Mutations in a minibinder against a Bacillus helix-turn-helix transcriptional regulator

The target is a helix-turn-helix transcriptional regulator from Bacillus.

Target sequence: MLGLEYVLFIKGLSGTEIAKNIGVSSQMVNHWVQARRPMDSERLAYFEGLLEVPSTYLNKEIDSKDRLEIDIIICKTEGVSIESDVVNKTIELETMRENYAKLLNKYNESLVDKKEFKEKIIAMIQNM

Starting binder sequence: SSAMEQLKNILVRGKGNRKEKAKAFLVRYLRENPDVDFVEFYDMVLDALSDAMEEVERLRAEGEGDDDEADVEAGLNFLLEFLKRLYPLIEAAA

Folding the sequences together gives this model.
């Protein structure tokens, strides 16, 4: 399946509507979606701008990894809920990576009493 | 690190009670390391969780996922929630 076809399906966009907007036949849009005719750089740029997904995903036959990456892009860009625990957990991990970077920038050598803080964390773990 | 790999293996290959095993591992780790750097600790747990999620997904895609999906998810969700609670505590102490 071509990435363009997958993204249009997820976003609920019809080939007829797209054809109308850009002044081409619905048959031409279907040829692009079915990978029967290559898209030139102008058309790829149009879809990249419209869909907010890199044309490298739109213009390739996607596998399971590509689909996951596309789902993440769509969730982040539109706030569209995609029912996937993997996608949601992956987005949370990205947030946690950013939080780690913030800790590194803020972290100084002096913390509150490490023994007391450690006991607080152990108690938290045990109560979860 | 060896600790990171051990925690990852509990989450991926733990064969039951993954949440309780992860809890016990973290408590033991903190008790055995009196001078723990909590930013490094946060990173170690995050790396273990990230690597475990990748491996669990790879195994599922290959048809080799653990039968006990609820137990796998319980372990992963525990670490997600732990990291969420841990971050503000470290940030406030920094």
């Amino acid at each position: 399946m071509l990435g363009l076809e997958y993204v249009l399906f997820i976003k609920g966009l019809s080939g007829t509507e797209i054809a109308k907007n850009i002044g081409v036949s619905s048959q031409m849009v279907n040829h692009w979606v079915q990978a029967r005719r290559p898209m030139d750089s102008e058309r790829l740029a149009y879809f990249e701008g419209l869909l907010e997904v890199p044309s490298t995903y739109l213009n390739k036959e996607i596998d399971s990894k590509d689909r996951l990456e596309i789902d993440i892009i769509i969730c982040k860009t539109e706030g569209v809920s995609i029912e996937s625990d993997v996608v949601n957990k992956t987005i949370e991990l990205e947030t946690m990576r950013e939080n780690y970077a913030k800790l590194l920038n803020k972290y100084n050598e002096s913390l509150v009493d490490k023994k007391e803080f450690k006991e607080k964390i152990i108690a938290m773990i045990q109560n979860m | 690190s060896s600790a990171m790999e051990q925690l990852k293996n509990i989450l991926v290959r733990g064969k039951g009670n993954r949440k309780e095993k992860a809890k016990a591992f973290l408590v033991r780790y903190l008790r055995e390391n009196p001078d723990v750097d909590f930013v490094e600790f946060y990173d170690m747990v995050l790396d273990a969780l990230s690597d475990a999620m990748e491996e669990v997904e790879r195994l599922r895609a290959e048809g080799e996922g653990d039968d006990d999906e609820a137990d796998v998810e319980a372990g992963l969700n525990f670490l997600l929630e732990f990291l969420k609670r841990l971050y503000p505590l470290i940030e406030a102490a920094a």

All structures and binding effects described here are computed rather than measured.

1. Glu81Arg+Lys84Arg alters binder helix 4, where Glu81 rests against target Met128, and Lys84 pairs with target Glu92 and touches Met96. The predicted consequence for complex formation is negligible. Arg81 still meets Met128, and Arg84 keeps the salt bridge but leaves Met96, suggesting that either basic side chain can serve Glu92. The starting binder remains the working design.

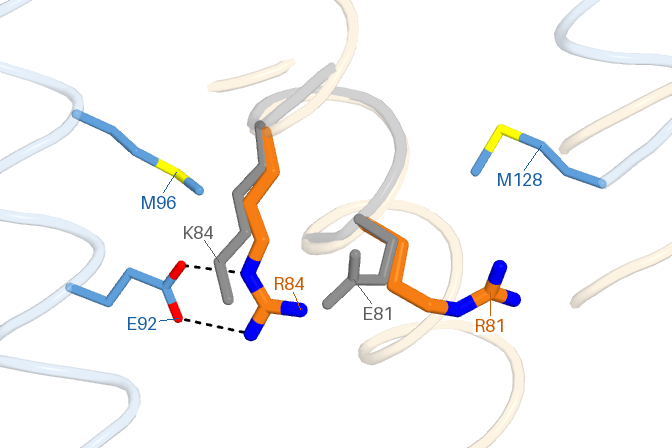
Glu81Arg+Lys84Arg near target Glu92, Met96 and Met128, with old side chains in gray, new ones in orange and target residues in blue. The close-ups each come from a single predicted structure, whose polar contacts are dashed; a bond that most other predictions lack is treated as absent in the text.

2. Phe82Gln+Glu91Ser replaces a ring lying against target Ile121, Met124, Ile125 and Met128, and a glutamate whose backbone hydrogen-bonds to target Lys106. Modeled association seems to hold, although the pose shifts. Gln82 reaches only Met124, and Ser91 has no stable partner. New contacts from binder Lys19 and Lys23 to the target's C-terminus may compensate. Neither mutation is kept.

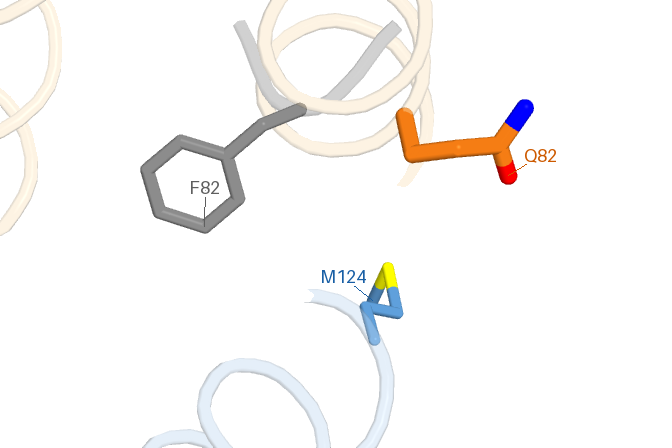
Phe82Gln beside target Met124, with the old binder superposed on the new pose.

3. Phe38Arg+Arg85Lys changes binder Phe38, which lies in helix 3 against target Phe117 and Lys118, and Arg85, which lies along target Met124 and Met128. The pair weakens predicted binding and is discarded. No reliable pose emerges, so contacts cannot explain the result, though an arginine beside the target's lysines could be unfavorable.

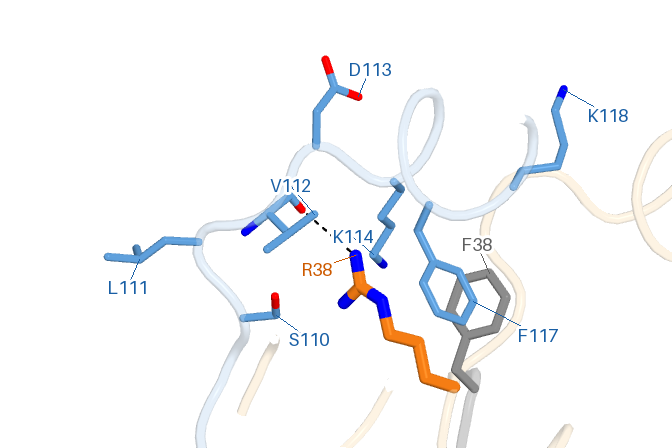
Phe38Arg with target residues Ser110 to Lys114, Phe117 and Lys118.

4. Asp35Pro+Glu57Gln affects a binder loop residue that grazes target Lys114 and a helix 3 residue touching target Val86. Computed complex formation is essentially unchanged. Pro35 meets target Val112, and Gln57 stays on Val86, so neither acidic group appears essential. The working design stays as it is.

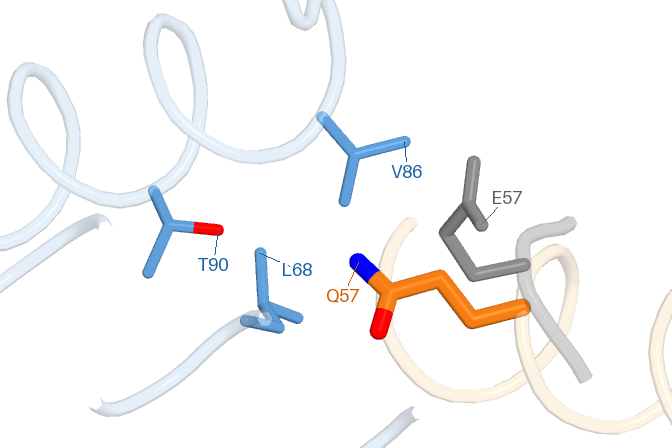
Glu57Gln near target Leu68, Val86 and Thr90.

5. Asp37Asn+Met53Glu+Leu80Glu alters three binder positions: Asp37 brushes target Tyr107, Met53 contacts target Lys89 and Leu93, and Leu80 contacts target Lys89 and Met96. Predicted association stays about level. Asn37 finds no lasting contact. Glu53 forms a salt bridge with Lys89, while Glu80 sits near the like-charged target Glu92, and these effects may cancel. The variant is not retained.

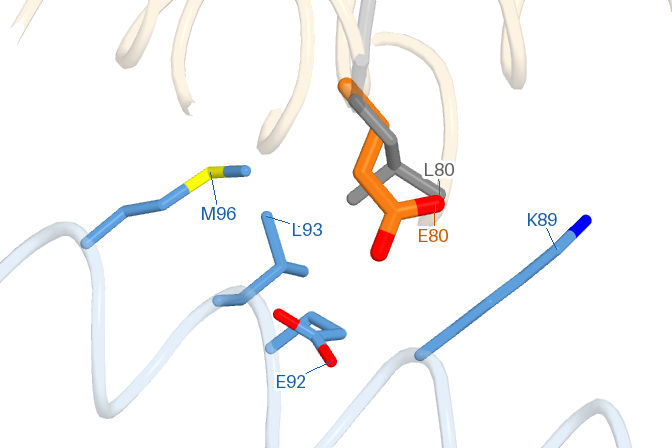
Leu80Glu among target Lys89, Glu92, Leu93 and Met96.

6. Asp37Val+Leu80Phe revisits the loop aspartate near target Tyr107 and the helix 4 leucine on target Lys89 and Met96. The mutations strengthen predicted binding, and this variant becomes the working design. Phe80 spans target Lys89, Glu92, Leu93 and Met96, its broad ring plausibly covering more of that helix face. Val37 packs against target Glu109 without bringing a like charge, and neighboring binder Phe38 gains target Val112 and Ile121. Either mutation could be responsible.

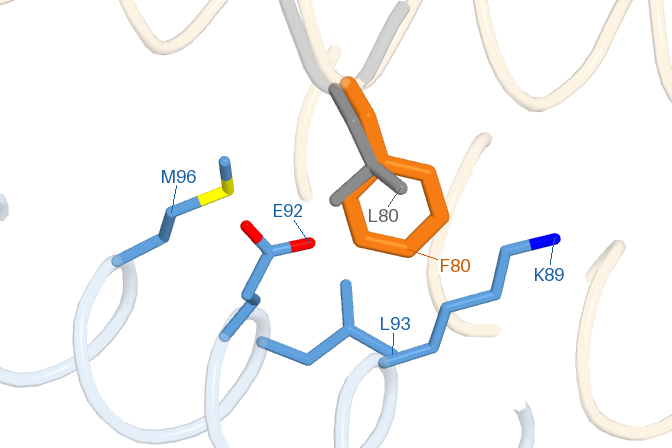
Leu80Phe among target Lys89, Glu92, Leu93 and Met96.

7. Leu30Ile+Glu91Ala changes binder Leu30, in helix 2, which touches target Lys118, Ile121 and Ile122 and hydrogen-bonds through its backbone to Lys118. It also removes Glu91, now salt-bridged to target Lys106. The modeled result is a loss in complex formation, and the pair is dropped. Ile30 gives up Ile121 and the hydrogen bond, while Ala91 only skims target Leu103. Both earlier branching at position 30 and shortening at 91 may cost contact.

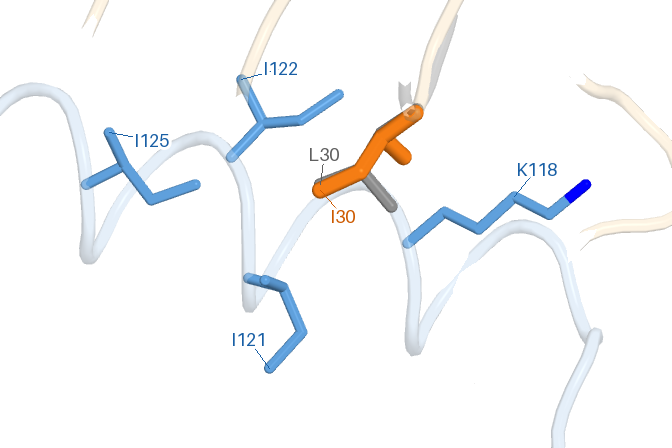
Leu30Ile beside target Lys118, Ile121, Ile122 and Ile125.

8. Val27Tyr+Leu30Gln+Phe82Ile replaces three binder residues that together cover target Ile121, Ile122 and Ile125, with Phe82 also on Met124 and Met128. Predicted association deteriorates sharply, and the variant is rejected. Tyr27 trades Ile125 for target Gln126, Gln30 retains only Ile122, and Ile82 retains only Ile125 and Met128. None of them now reaches Ile121, so poorer coverage of this nonpolar surface is a likely cause.

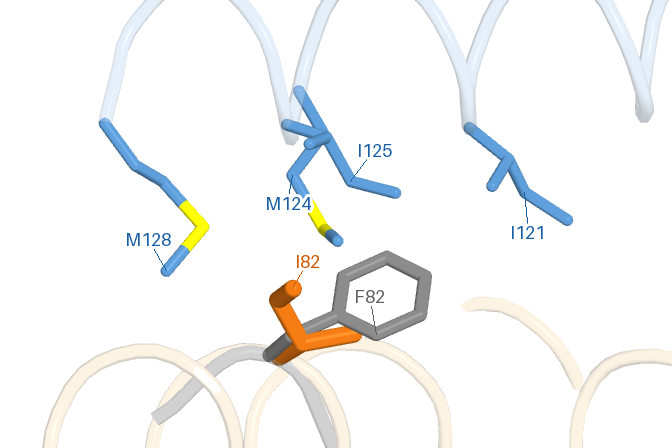
Phe82Ile beside target Ile121, Met124, Ile125 and Met128.

9. Val37Tyr+Phe38Lys alters the binder valine on target Glu109 and the ring that contacts target Val112, Lys114, Phe117, Lys118 and Ile121. The pair greatly weakens computed binding and is not kept. Both new side chains engage the target loop, and Lys38 hydrogen-bonds to Ser110 and Leu111 there while leaving Lys114, Lys118 and Ile121. These polar contacts may be poor compensation for lost aromatic packing.

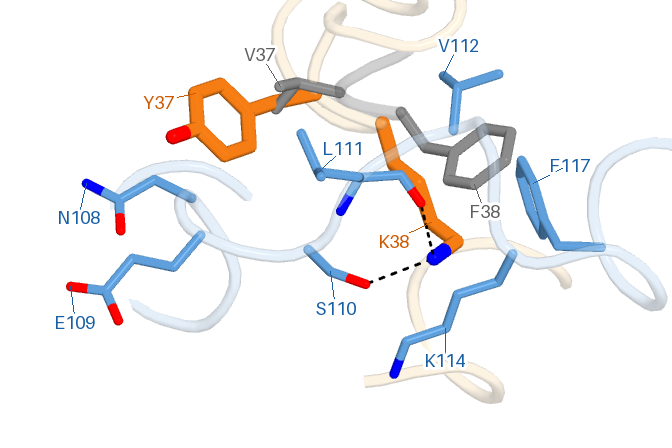
Val37Tyr+Phe38Lys with target residues Asn108 to Val112, Lys114 and Phe117.

10. Arg31Met+Phe38Asp+Glu81Val changes the same binder ring, together with Arg31 on target Ile122 and Glu81 on target Met128. The prediction shows no appreciable difference in complex formation, but the pose moves. Asp38 forms a salt bridge with target Lys114, while Met31 reaches target Glu5 and Phe9, and Val81 meets target Ile10. This different arrangement says little about whether Phe38 is dispensable in the earlier one. The working design is unchanged.

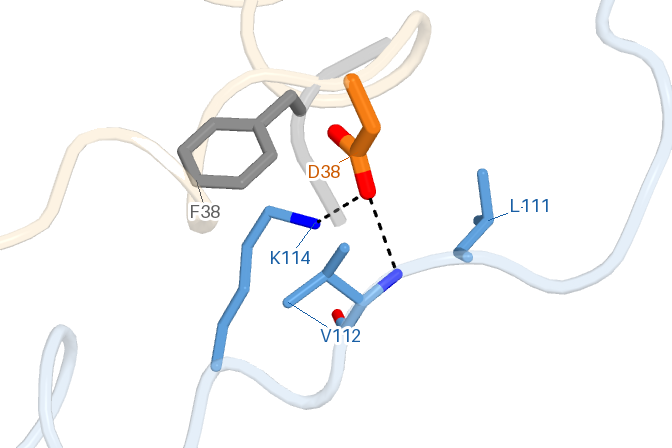
Phe38Asp near target Leu111, Val112 and Lys114, with the old binder superposed on the new pose.

11. Val39Gln+Glu91Ala replaces a helix 3 valine resting on target Leu103 and Tyr107, and the binder glutamate paired with target Lys106. Modeled association seems to deteriorate, so the variant is set aside. Gln39 moves to target Leu104, and Ala91 touches Leu103 without replacing the salt bridge. An amide may suit this nonpolar patch poorly, although Glu91Ala, shared with variant 7, could also be responsible.

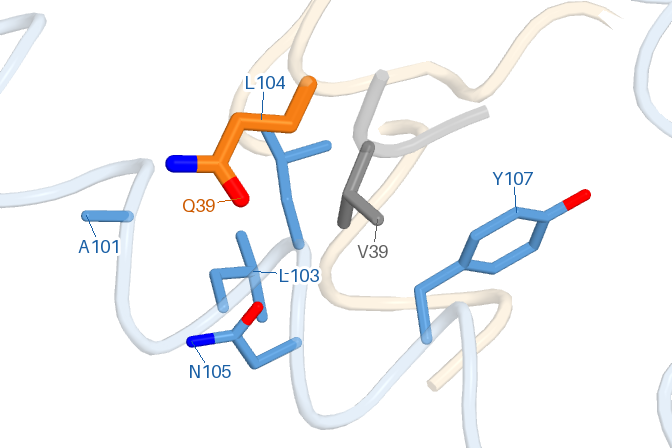
Val39Gln near target Ala101, Leu103, Leu104, Asn105 and Tyr107.

12. Glu81Asp+Leu86Asn+Ala93Lys alters binder helix 4, where Glu81 touches target Met128, Leu86 touches target Ile121, and Ala93 lies at the edge of target Leu111, Val112 and Phe117. The combination severely weakens predicted binding and is discarded. Without a dependable pose, any explanation is tentative: polar groups may fit these nonpolar sites badly, and aspartate and asparagine are poor helix formers.

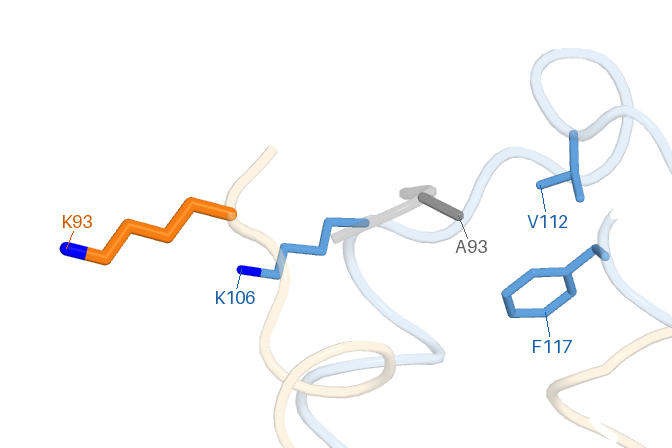
Ala93Lys near target Lys106, Val112 and Phe117, with the variant superposed on the earlier design's pose.

13. Leu30Phe+Asp47Tyr+Arg85Lys changes the binder leucine on target Lys118, Ile121 and Ile122, an aspartate salt-bridged to target Arg97, and the arginine on target Met124 and Met128. The computed consequence is a large loss in complex formation, and none of the mutations is kept. Phe30 adds target Ile125, Tyr47 has no consistent partner, and Lys85 preserves both methionine contacts. The missing salt bridge may matter, as may the larger ring, since nearby binder Asn33 and Phe38 lose contacts.

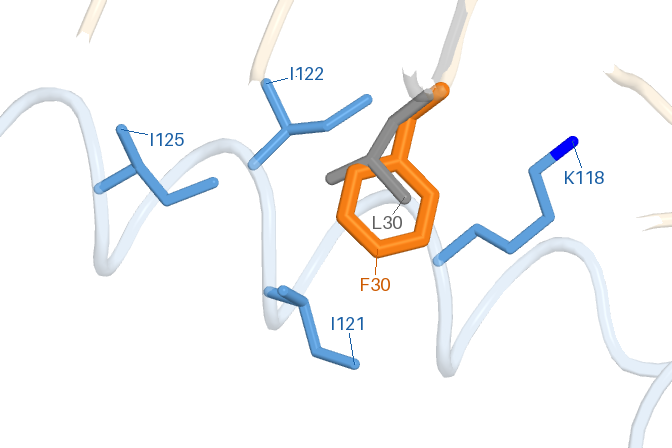
Leu30Phe beside target Lys118, Ile121, Ile122 and Ile125.

14. Asn33Tyr+Leu83Tyr replaces a binder loop residue whose backbone hydrogen-bonds to target Lys118, and a helix 4 leucine on target Met96. Predicted association declines, and the working design stands. Tyr33 keeps the backbone bond and Tyr83 adds target Leu93, so their own contacts do not explain the decline. Added bulk may disturb the fit elsewhere, as binder Val39 loses target Leu103 and Tyr107.

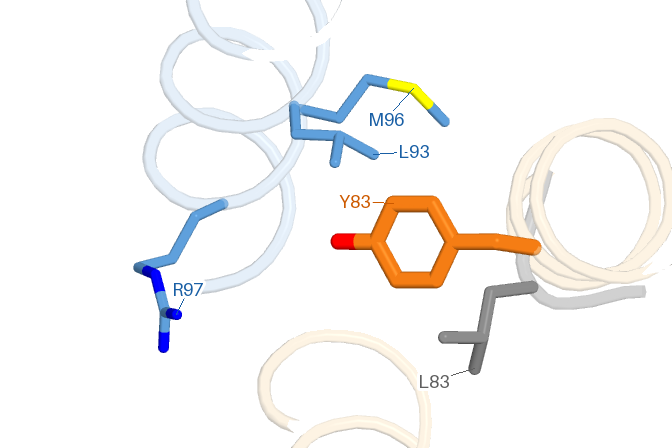
Leu83Tyr near target Leu93, Met96 and Arg97.

15. Arg85Lys+Glu91Tyr changes the binder arginine along target Met124 and Met128, and the glutamate paired with target Lys106. The pair strengthens modeled binding and is carried forward as the working design. Lys85 keeps the same partners, while Tyr91 lies against target Leu103 and Lys106 and hydrogen-bonds to the latter through its backbone. Nonpolar packing may repay the lost salt bridge in a way alanine could not, although Tyr91 is not tested alone.

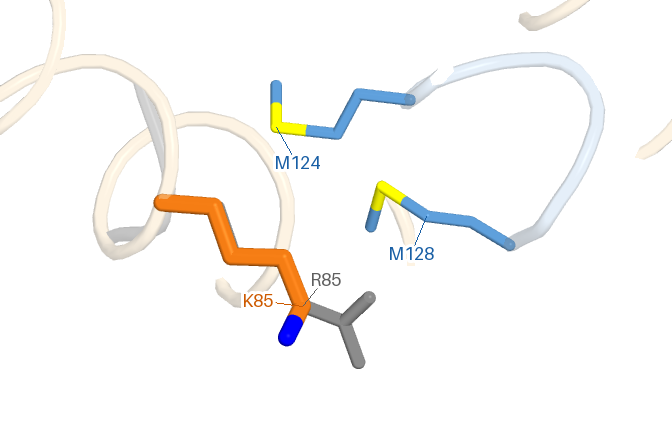
Arg85Lys beside target Met124 and Met128.

16. Val36Tyr+Tyr42Trp+Phe82Tyr enlarges three binder residues. Val36 contacts target Lys114 and Lys118; Tyr42 lies on target Tyr100 and Leu103 and hydrogen-bonds to the Met96 backbone; Phe82 covers target Ile121, Met124, Ile125 and Met128. The predicted effect on complex formation is a loss, and the variant is dropped. Tyr36 makes no persistent contact, Trp42 loses the hydrogen bond and exchanges Leu103 for Leu104, and Tyr82 loses Ile121. These sites may have little room for extra bulk.

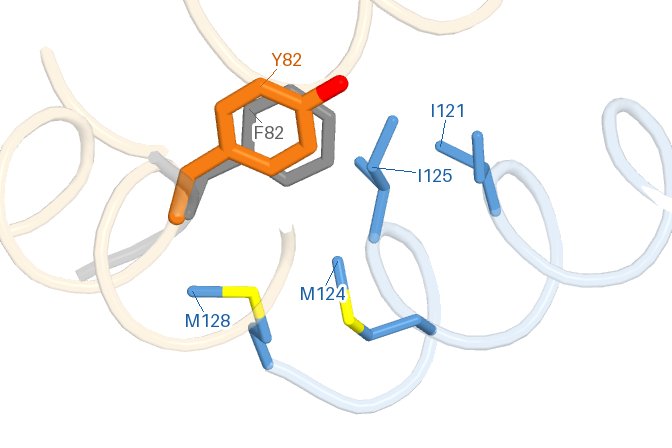
Phe82Tyr beside target Ile121, Met124, Ile125 and Met128.

17. Asp43Tyr+Ile90Met+Tyr91Ile alters binder Asp43, on target Tyr100; Ile90, on target Leu103, Tyr107 and Phe117; and Tyr91, on target Leu103 and Lys106. Computed association seems to improve, making this the working design. Tyr43 and Met90 keep their predecessors' partners, Ile91 retains only Leu103, and binder Val39 shifts from Leu103 to target Tyr100 and Leu104. A ring may suit Tyr100 better than a carboxylate, and flexible methionine may fit more closely, but the contacts single out no cause.

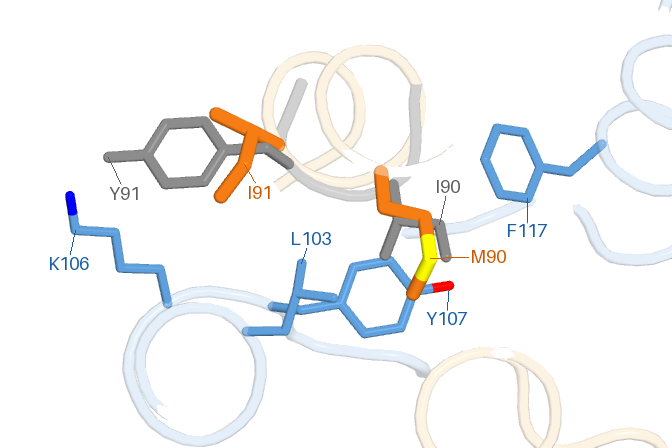
Ile90Met+Tyr91Ile near target Leu103, Lys106, Tyr107 and Phe117.

18. Pro34Val+Tyr87Asn replaces a binder loop proline just within reach of target Lys114 and Lys118, and a helix 4 tyrosine lying on target Asn99 and Leu103. The pair markedly weakens predicted binding and is rejected. Asn87 scarcely reaches Leu103. Val34 gains a backbone hydrogen bond to Lys118, but binder Val36 and Phe38 lose their bonds to target Lys114 and Glu109, respectively. Both the missing ring and a loosened loop could contribute.

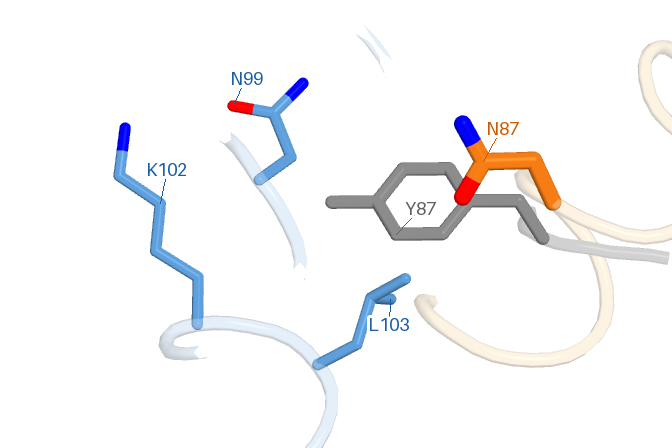
Tyr87Asn near target Asn99, Lys102 and Leu103.

The best design overall is variant 17, which carries Asp37Val+Asp43Tyr+Leu80Phe+Arg85Lys+Ile90Met+Glu91Ile relative to the start. Its interface is modeled with confidence, and it is predicted to bind far better than the starting binder.

Final binder sequence: SSAMEQLKNILVRGKGNRKEKAKAFLVRYLRENPDVVFVEFYYMVLDALSDAMEEVERLRAEGEGDDDEADVEAGLNFLFEFLKKLYPLMIAAA

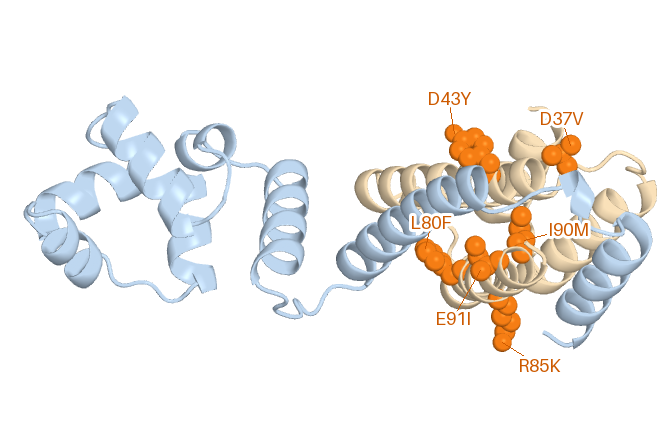
The whole final complex, with the target in pale blue, the binder in pale orange and side chains that differ from the start as orange spheres.

The predictions favor broad nonpolar coverage of two target helices, with the caveat that every variant combines mutations. Along the target helix from Lys89 to Leu104, the favored design has phenylalanine at binder position 80 over Leu93 and Met96, tyrosines at 42 and 43 against Tyr100, and tyrosine at 87 on Leu103. Around target Leu103 and Tyr107, it has a compact valine at 39, methionine at 90 and a substantial hydrophobic side chain at 91, such as isoleucine or tyrosine.

On the target's C-terminal helix, from Phe117 to Ile125 and on to Met128, the predictions favor keeping binder Leu30, Phe38, Phe82 and Leu86, all of which meet target Ile121. Replacing Phe38 or Phe82 leaves predicted binding level only when the pose changes. Backbone hydrogen bonds from the binder loop to target Lys114 and Lys118 border this patch, while peripheral binder positions 35, 57 and 84 appear more tolerant.

The predictions argue against basic residues at binder position 38, alanine at 91, small polar residues at 86 and 87, and added bulk at 30, 42 and 83. New salt bridges or hydrogen bonds are not in themselves enough: the variants with better predicted binding all replace an acidic side chain with a more hydrophobic one while keeping the central packing in place.